# Substitutions in a minibinder against carboxymethylenebutenolidase

The starting design is an 80-residue, three-helix minibinder that meets a bacterial carboxymethylenebutenolidase mainly through its first helix, third helix and tail.

Target sequence: MCDEFTQASEDANLARRGLSRRQFAAMGATIALASCSKSVEADGGSQVAERMVSITTPDGVADAFFVHPSEGAHPGIVMWPDIAGLREAKKIMARTLAAEGYAVLVVNQYYRGGPAPLLKSFAEWRTPEGQAKIAPLREQLTPAAITSDAGAYVAFLDGQREVDKGRRIGSNGYCMGGPFTVRTAAAVPDRVGAAASLHGGGLVTEEPDSPHRLLAKTEASYLFAIARNDDARDPQAKVELRKTADAAGRPAEIEVYQADHGWCVPDSPSWDPSEADKAWNRMLALFARL

Starting design: MTNRQMIIDPFHLWKDSLKLLLKYADPGSDVAKRGRALLKELKVFEIDVDKGKASSESILKILEKMREILLELMGGDYYE

Predicted complex (target, then binder):
């Protein structure tokens, strides 16, 4: 256990660094647990169960990571990773979401190129070899491919005993995965009730099938959590998202966060625990309505 | 469940990322020297955590050092 000091001094220090008491306590507990975790799972035993699954799509067989609470049936979530794909960082995020009462499918969006992980970390993507590996696979992620894959992922969840089929499915996605949540909602509008885009790019484009133009074809509520540096590069995107969500009658929370692109992902150098926790809690609030 | 699980693993993920990226850095560079020194510091820090001796201030300092060096090794700004 980390013995945590005088409270008043630490509160002032944390405030200067933009951390809440809760986030600071979680960081201290996390480091202590990491030091002990070689021998033990979290206190009270595992609350979740997990497996790798295979999902038939029109284009092949997609491996994916499925994690859910150990007991009962829960709302299903399609989780789209980021450019570095399905890897340990995303499994960790999915386990945390599953512990909140969701049956989470983390997809391998690159399955046409091989089983996950294609890259072990975000840092690996930054290497020349990682860049070369991902570039041709990224080009296969066309709007049609994502729409088709999303249909298969939703159908998979609706076949699982761990998924409460009386409740609608949610989708979250990070970076390139942000727009894929909107395409998921458009692909299966009667089944997808929530979509959360975290530091998503390409939500507003000039293409006829730009994600912002798809909102009218969906039945979902939305979270669009936007990175400050992405907003600085395209400040009109949030205006267009607001305009189109309102015109479509889709509830949407649209907010620019005080963090740079990648802030929600723990193996990103932009990771910001305070702003990540904020976005996480807004995503949970969205999914609570499923 | 809690944000604790999301925080546990950045420390280990960043340590592994640091080891990987140092293989690509010029070993004589300032950032590579600082990265290797940080890896040695992390070994001692993990022992201090195991013994319950890590202060909140020392934890934040370590995370900040890791973030700074990783950003330099990744070539600065990151966009997808």
């Amino acid at each position: 256990m980390c013995d945590e000091f005088t409270q008043a001094s630490e509160d002032a220090n944390l405030a200067r660094r933009g951390l809440s008491r809760r986030q600071f306590a979680a960081m201290g507990a996390t480091i202590a647990l990491a030091s002990c975790s070689k021998s033990v799972e979290a206190d009270g035993g595992s609350q979740v169960a997990e497996r790798m699954v295979s999902i038939t799509t029109p284009d092949g067989v997609a491996d994916a990571f499925f994690v859910h609470p150990s007991e009962g049936a829960h709302p299903g979530i399609v989780m789209w990773p980021d450019i570095a794909g399905l890897r340990e960082a995303k499994k960790i995020m999915a386990r945390t979401l599953a512990a909140e009462g969701y049956a989470v499918l983390v997809v391998n969006q690159y399955y046409r190129g091989g089983p996950a992980p294609l890259l072990k970390s975000f840092a690996e993507w930054r290497t020349p070899e990682g860049q070369a590996k991902i570039a041709p696979l990224r080009e296969q992620l066309t709007p049609a491919a994502i729409t088709s894959d999303a249909g298969a992922y939703v159908a998979f969840l609706d076949g699982q005993r761990e998924v409460d089929k009386g409740r609608r499915i949610g989708s979250n996605g990070y970076c390139m995965g942000g727009p894929f949540t909107v395409r998921t909602a458009a692909a299966v509008p009667d089944r997808v009730g929530a979509a959360a885009s975290l530091h998503g790019g390409g939500l507003v484009t000039e293409e006829p099938d730009s994600p912002h133009r798809l909102l009218a074809k969906t039945e979902a509520s939305y979270l669009f959590a936007i990175a400050r540096n992405d907003d600085a590069r395209d400040p009109q995107a949030k205006v267009e998202l607001r305009k189109t969500a309102d015109a479509a009658g889709r509830p949407a929370e649209i907010e620019v966060y005080q963090a740079d692109h990648g802030w929600c992902v723990p193996d990103s150098p932009s990771w910001d625990p305070s702003e990540a926790d904020k976005a996480w809690n807004r995503m949970l609030a969205l999914f609570a309505r499923l | 469940m809690t944000n604790r699980q999301m925080i546990i693993d950045p420390f280990h993920l960043w340590k592994d990322s640091l080891k990987l990226l140092l293989k690509y850095a010029d070993p004589g560079s300032d950032v590579a020297k600082r990265g290797r020194a940080l890896l040695k510091e992390l070994k001692v820090f993990e022992i201090d955590v195991d013994k319950g001796k890590a202060s909140s201030e020392s934890i934040l300092k370590i995370l900040e050092k890791m973030r700074e060096i990783l950003l330099e090794l990744m070539g600065g700004d990151y966009y997808e």

Binder P10, L13, W14, R67 and L71 gather around the target's P266–W271 loop, while binder L20, Y24, M74 and Y78 cover the target's F122–E129 stretch. Every structure and binding outcome here is computed rather than measured. Each design is built on, and compared with, the best so far, called the template.

## 1. Y78→E

With budget only for designs that improve binding, does Y78→E qualify?

It doesn't; predicted binding is about flat. Binder Y78, in the tail, lies against target F122, W125 and R126. Glutamate instead makes a salt bridge and a backbone hydrogen bond with R126, which may offset the lost aromatic packing. The template stays.

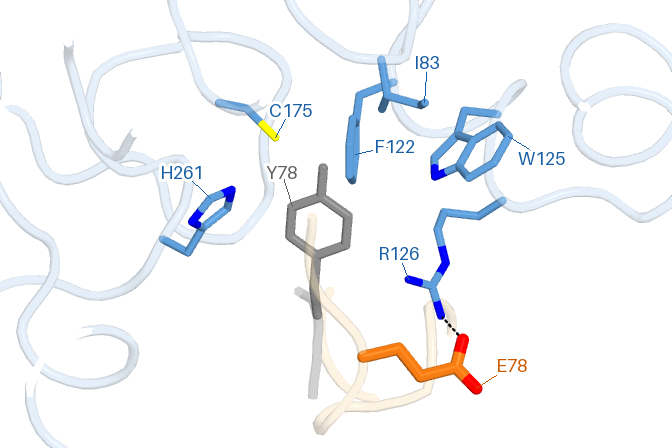
Y78→E, with the old side chain gray, the new one orange, and target residues including F122, W125 and R126 blue. These views use one predicted model apiece and draw its polar contacts as dashes; the discussion ignores those that don't recur across predictions.

## 2. Y24→R and L63→P

Is Y24→R with L63→P affinity-enhancing, affinity-reducing or affinity-neutral?

Strongly affinity-reducing, by prediction. In the template, binder Y24 in helix 1 hydrogen-bonds to target E129, and binder L63 touches target M27. The new design cannot be placed reliably. Proline may disrupt helix 3, though neither substitution is tested alone.

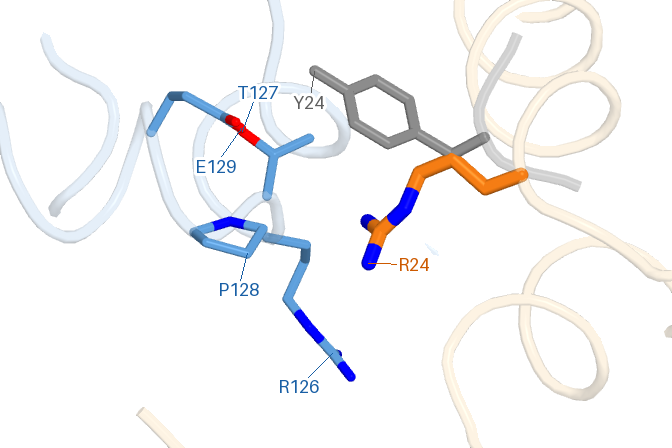
Y24→R beside target T127, P128 and E129.

## 3. I62→M

Would I62→M make this design worse or better at binding?

Far better, the prediction says, and it becomes the template. Neither side chain at this helix 3 position keeps contact with the target. The binder shifts, however, and its W14 gains packing against target S268 and P269, so the benefit may be indirect.

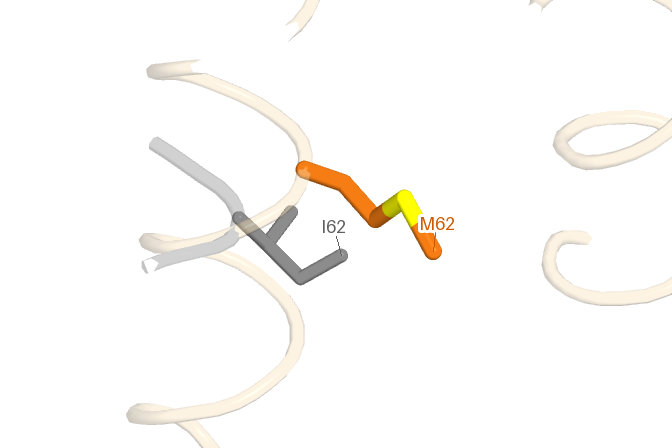
I62→M, with no target residue near enough to show.

## 4. T2→V

How would you characterise the binding outcome of T2→V?

Improved predicted binding, so valine is carried forward. Threonine in the binder's opening loop has no lasting target partner, whereas valine rests against target P273 and S274. Its nonpolar surface plausibly suits the proline ring. Binder M6 also reaches target D277.

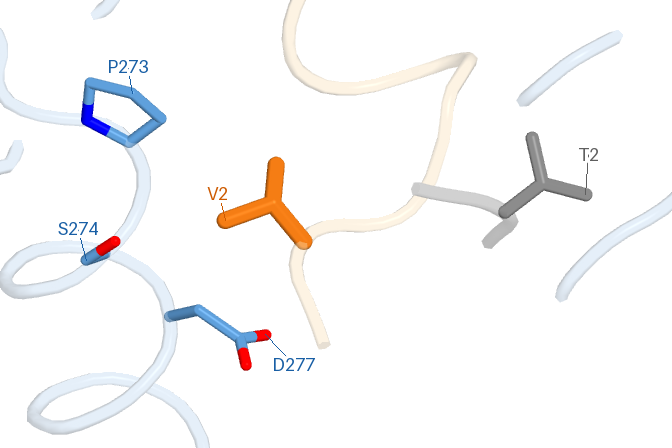
T2→V near target P273, S274 and D277, with the old binder overlaid on the new pose.

## 5. P10→D

Say we engineer P10→D into the binder: gain, loss or no real change?

A large predicted loss. Binder P10, in helix 1, nestles against target P266 and W271; with aspartate, no dependable binding arrangement emerges. Burying a charge against those rings is probably costly.

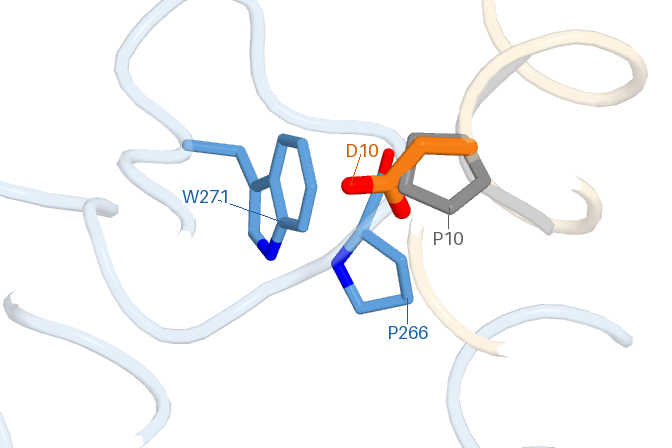
P10→D overlaid on the earlier pose, beside target P266 and W271.

## 6. D77→Q and Y79→F

If only improved binding earns a place in the budget, does D77→Q with Y79→F qualify?

It doesn't; computed binding hardly moves. The binder's tail gives up D77's salt bridge to target R233 and Y79's glancing contact with target H261, and neither replacement finds a steady partner. Those contacts appear dispensable, but the template is unchanged.

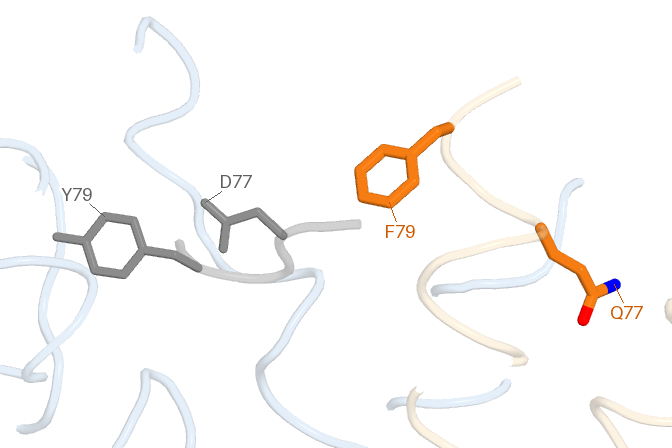
D77→Q and Y79→F, with the old binder overlaid on the new pose and no target residue close enough to show.

## 7. W14→R

Which category fits W14→R: affinity-enhancing, affinity-reducing or affinity-neutral?

Sharply affinity-reducing, as modelled. Binder W14, in helix 1, spreads across target D267, S268, P269 and W271 and hydrogen-bonds to the backbone of P266 and S268. Arginine also bonds to this loop's backbone but retains packing only with W271. Hydrogen bonds apparently cannot replace the broad indole surface.

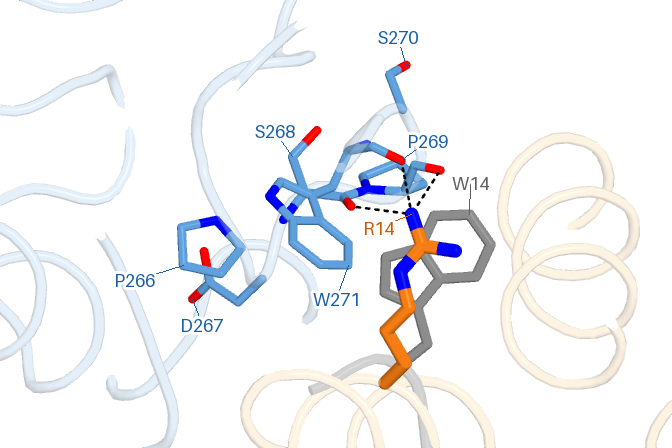
W14→R against the target's P266–W271 loop.

## 8. D50→N

Hypothetically, would D50→N make binding worse or better?

Worse, according to the prediction. Neither residue at this helix 2 position steadily engages the target. In the shifted pose, binder I7, L13 and W14 lose packing with target W271, P266 and D267, respectively. The contacts don't explain why removing the charge has this effect.

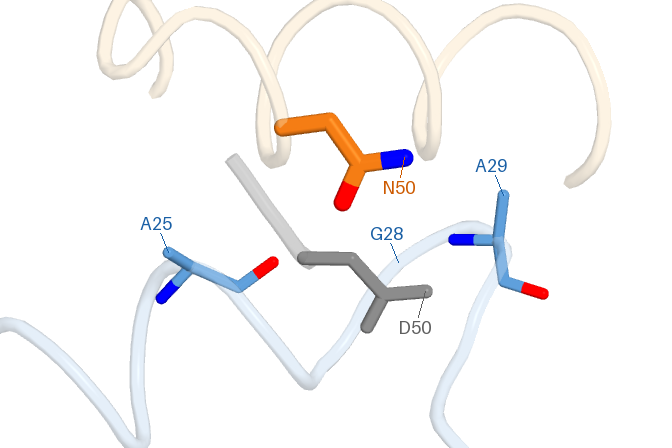
D50→N near target A25, G28 and A29, with the old binder overlaid on the new pose.

## 9. S17→M

What is the binding outcome of S17→M?

Impaired binding is predicted. Binder S17, in helix 1, only grazes target S121 and A123. Methionine presses against both and against target D267, but binder W14 loses packing with D267 and S268. The longer side chain may crowd out more valuable contacts.

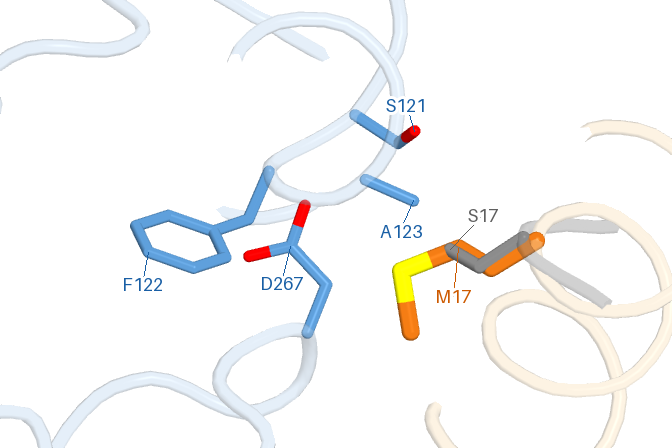
S17→M among target S121, F122, A123 and D267.

## 10. W14→V

Suppose we put W14→V into the binder: gain, loss or no real change?

A large loss in computed binding. Valine merely brushes target P266, and neighbouring binder L13 loses its hold on target P266 and D267. Valine seems too small to cover the loop as tryptophan does, and its side chain cannot hydrogen-bond.

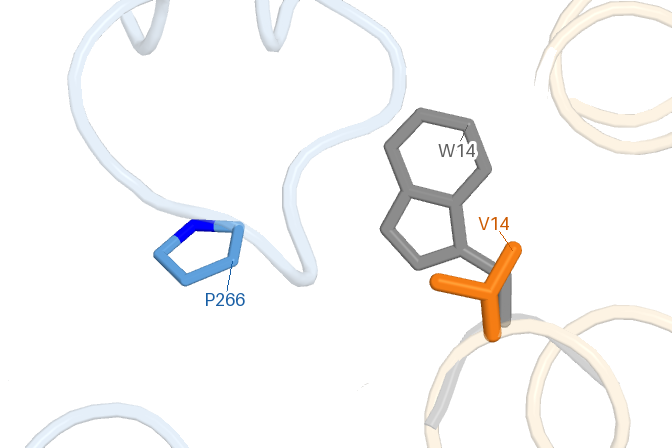
W14→V beside target P266, with the old binder overlaid on the new pose.

## 11. P10→Y and W14→Y

On a budget reserved for better binding, does P10→Y with W14→Y qualify?

It doesn't; predicted binding falls steeply. Binder Y10 meets target I92 and P266 but lacks proline's contact with W271. Binder Y14 keeps a hydrogen bond to the target's P266 backbone without tryptophan's packing. That loss fits the other W14 replacements, though either substitution could contribute.

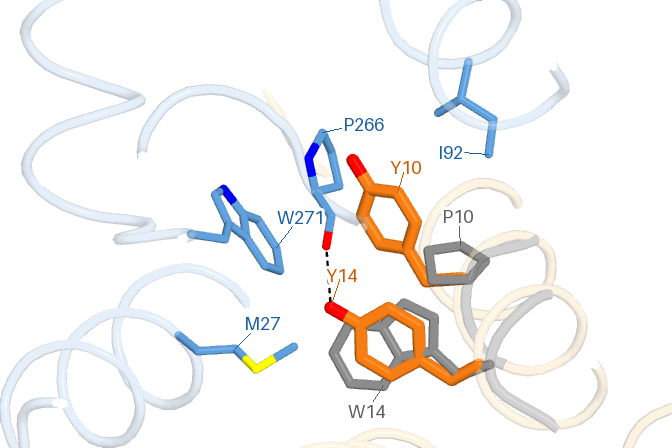
P10→Y and W14→Y near target I92, P266 and W271, with the old binder overlaid on the new pose.

## 12. Y24→E and Y78→F

Does Y24→E with Y78→F count as affinity-enhancing, affinity-reducing or affinity-neutral?

Affinity-enhancing in the prediction, and both enter the template. Binder F78 settles against target P269, whereas tyrosine lies against F122 and R126. Binder E24 forfeits tyrosine's contacts with target T127, P128 and E129 and sits near E129's like charge, which looks unfavourable. Phenylalanine's nonpolar fit may outweigh that, but neither substitution is isolated.

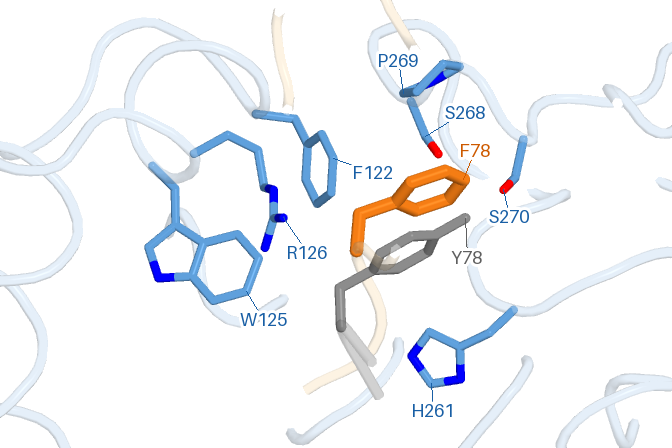
Y78→F among target F122, R126 and P269.

## 13. Q5→R and P10→V

Would Q5→R with P10→V leave the design worse or better at binding?

Better, as computed, and both are kept. In helix 1, binder Q5 has no stable target contact, while arginine forms a salt bridge with target D43 and a hydrogen bond to the E41 backbone. Binder V10 preserves proline's nonpolar contacts with target P266 and W271. The new charge pair may help, but the credit belongs to the substitutions jointly.

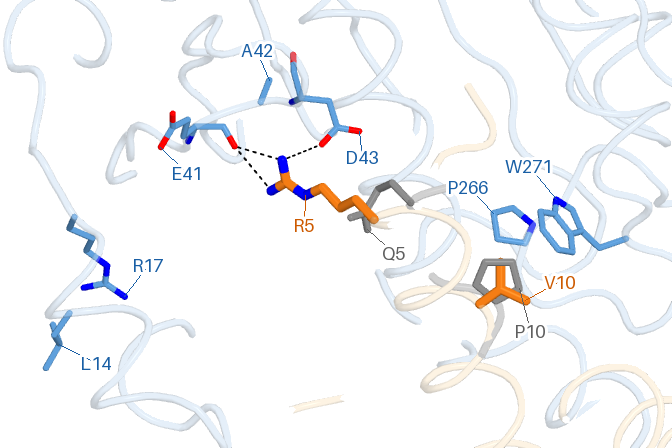
Q5→R and P10→V with target E41, D43, P266 and W271.

## 14. L13→F and W14→F

How does binding fare with L13→F and W14→F?

It is predicted to be severely impaired. In the template's first helix, L13 fits against target A89, P266 and D267, beside W14 on the target loop. The new design finds no trustworthy placement. Phenylalanine may be too bulky at 13 and lacks the indole's hydrogen-bond donor at 14; the effects cannot be separated.

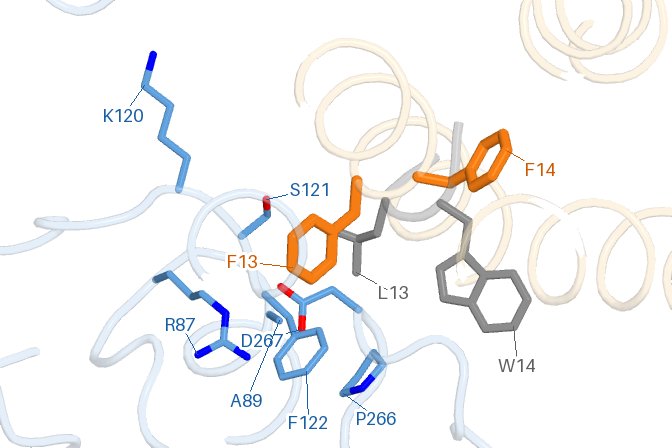
L13→F and W14→F overlaid on the earlier pose, near target A89, P266 and D267.

## What the target wants

The best overall is design 13, carrying T2→V, Q5→R, P10→V, Y24→E, I62→M and Y78→F. Its interface is confidently modelled, and its predicted binding is far better than the start's.

Final design: MVNRRMIIDVFHLWKDSLKLLLKEADPGSDVAKRGRALLKELKVFEIDVDKGKASSESILKMLEKMREILLELMGGDFYE

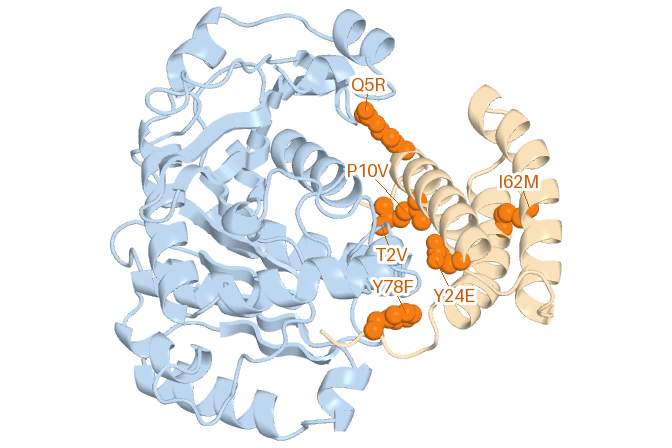
The final complex, with the target pale blue, the binder pale orange and the substituted side chains as orange spheres.

The predictions favour a binder built around the target's P266–W271 loop. Tryptophan at binder position 14 supplies broad packing and a hydrogen bond to the backbone, supported by compact nonpolar V10, L13 and L71 and by R67's hydrogen bonds. Binder M74 and F78 link that loop to target F122 and R126. The predictions also favour valine at binder position 2, methionine at 62 and, alongside V10, arginine at 5 facing target D43.

They disfavour replacing binder W14, putting aspartate at 10, methionine at 17 or asparagine at 50, and probably placing proline within helix 3. New contacts seem a poor trade when they cost W14 its packing.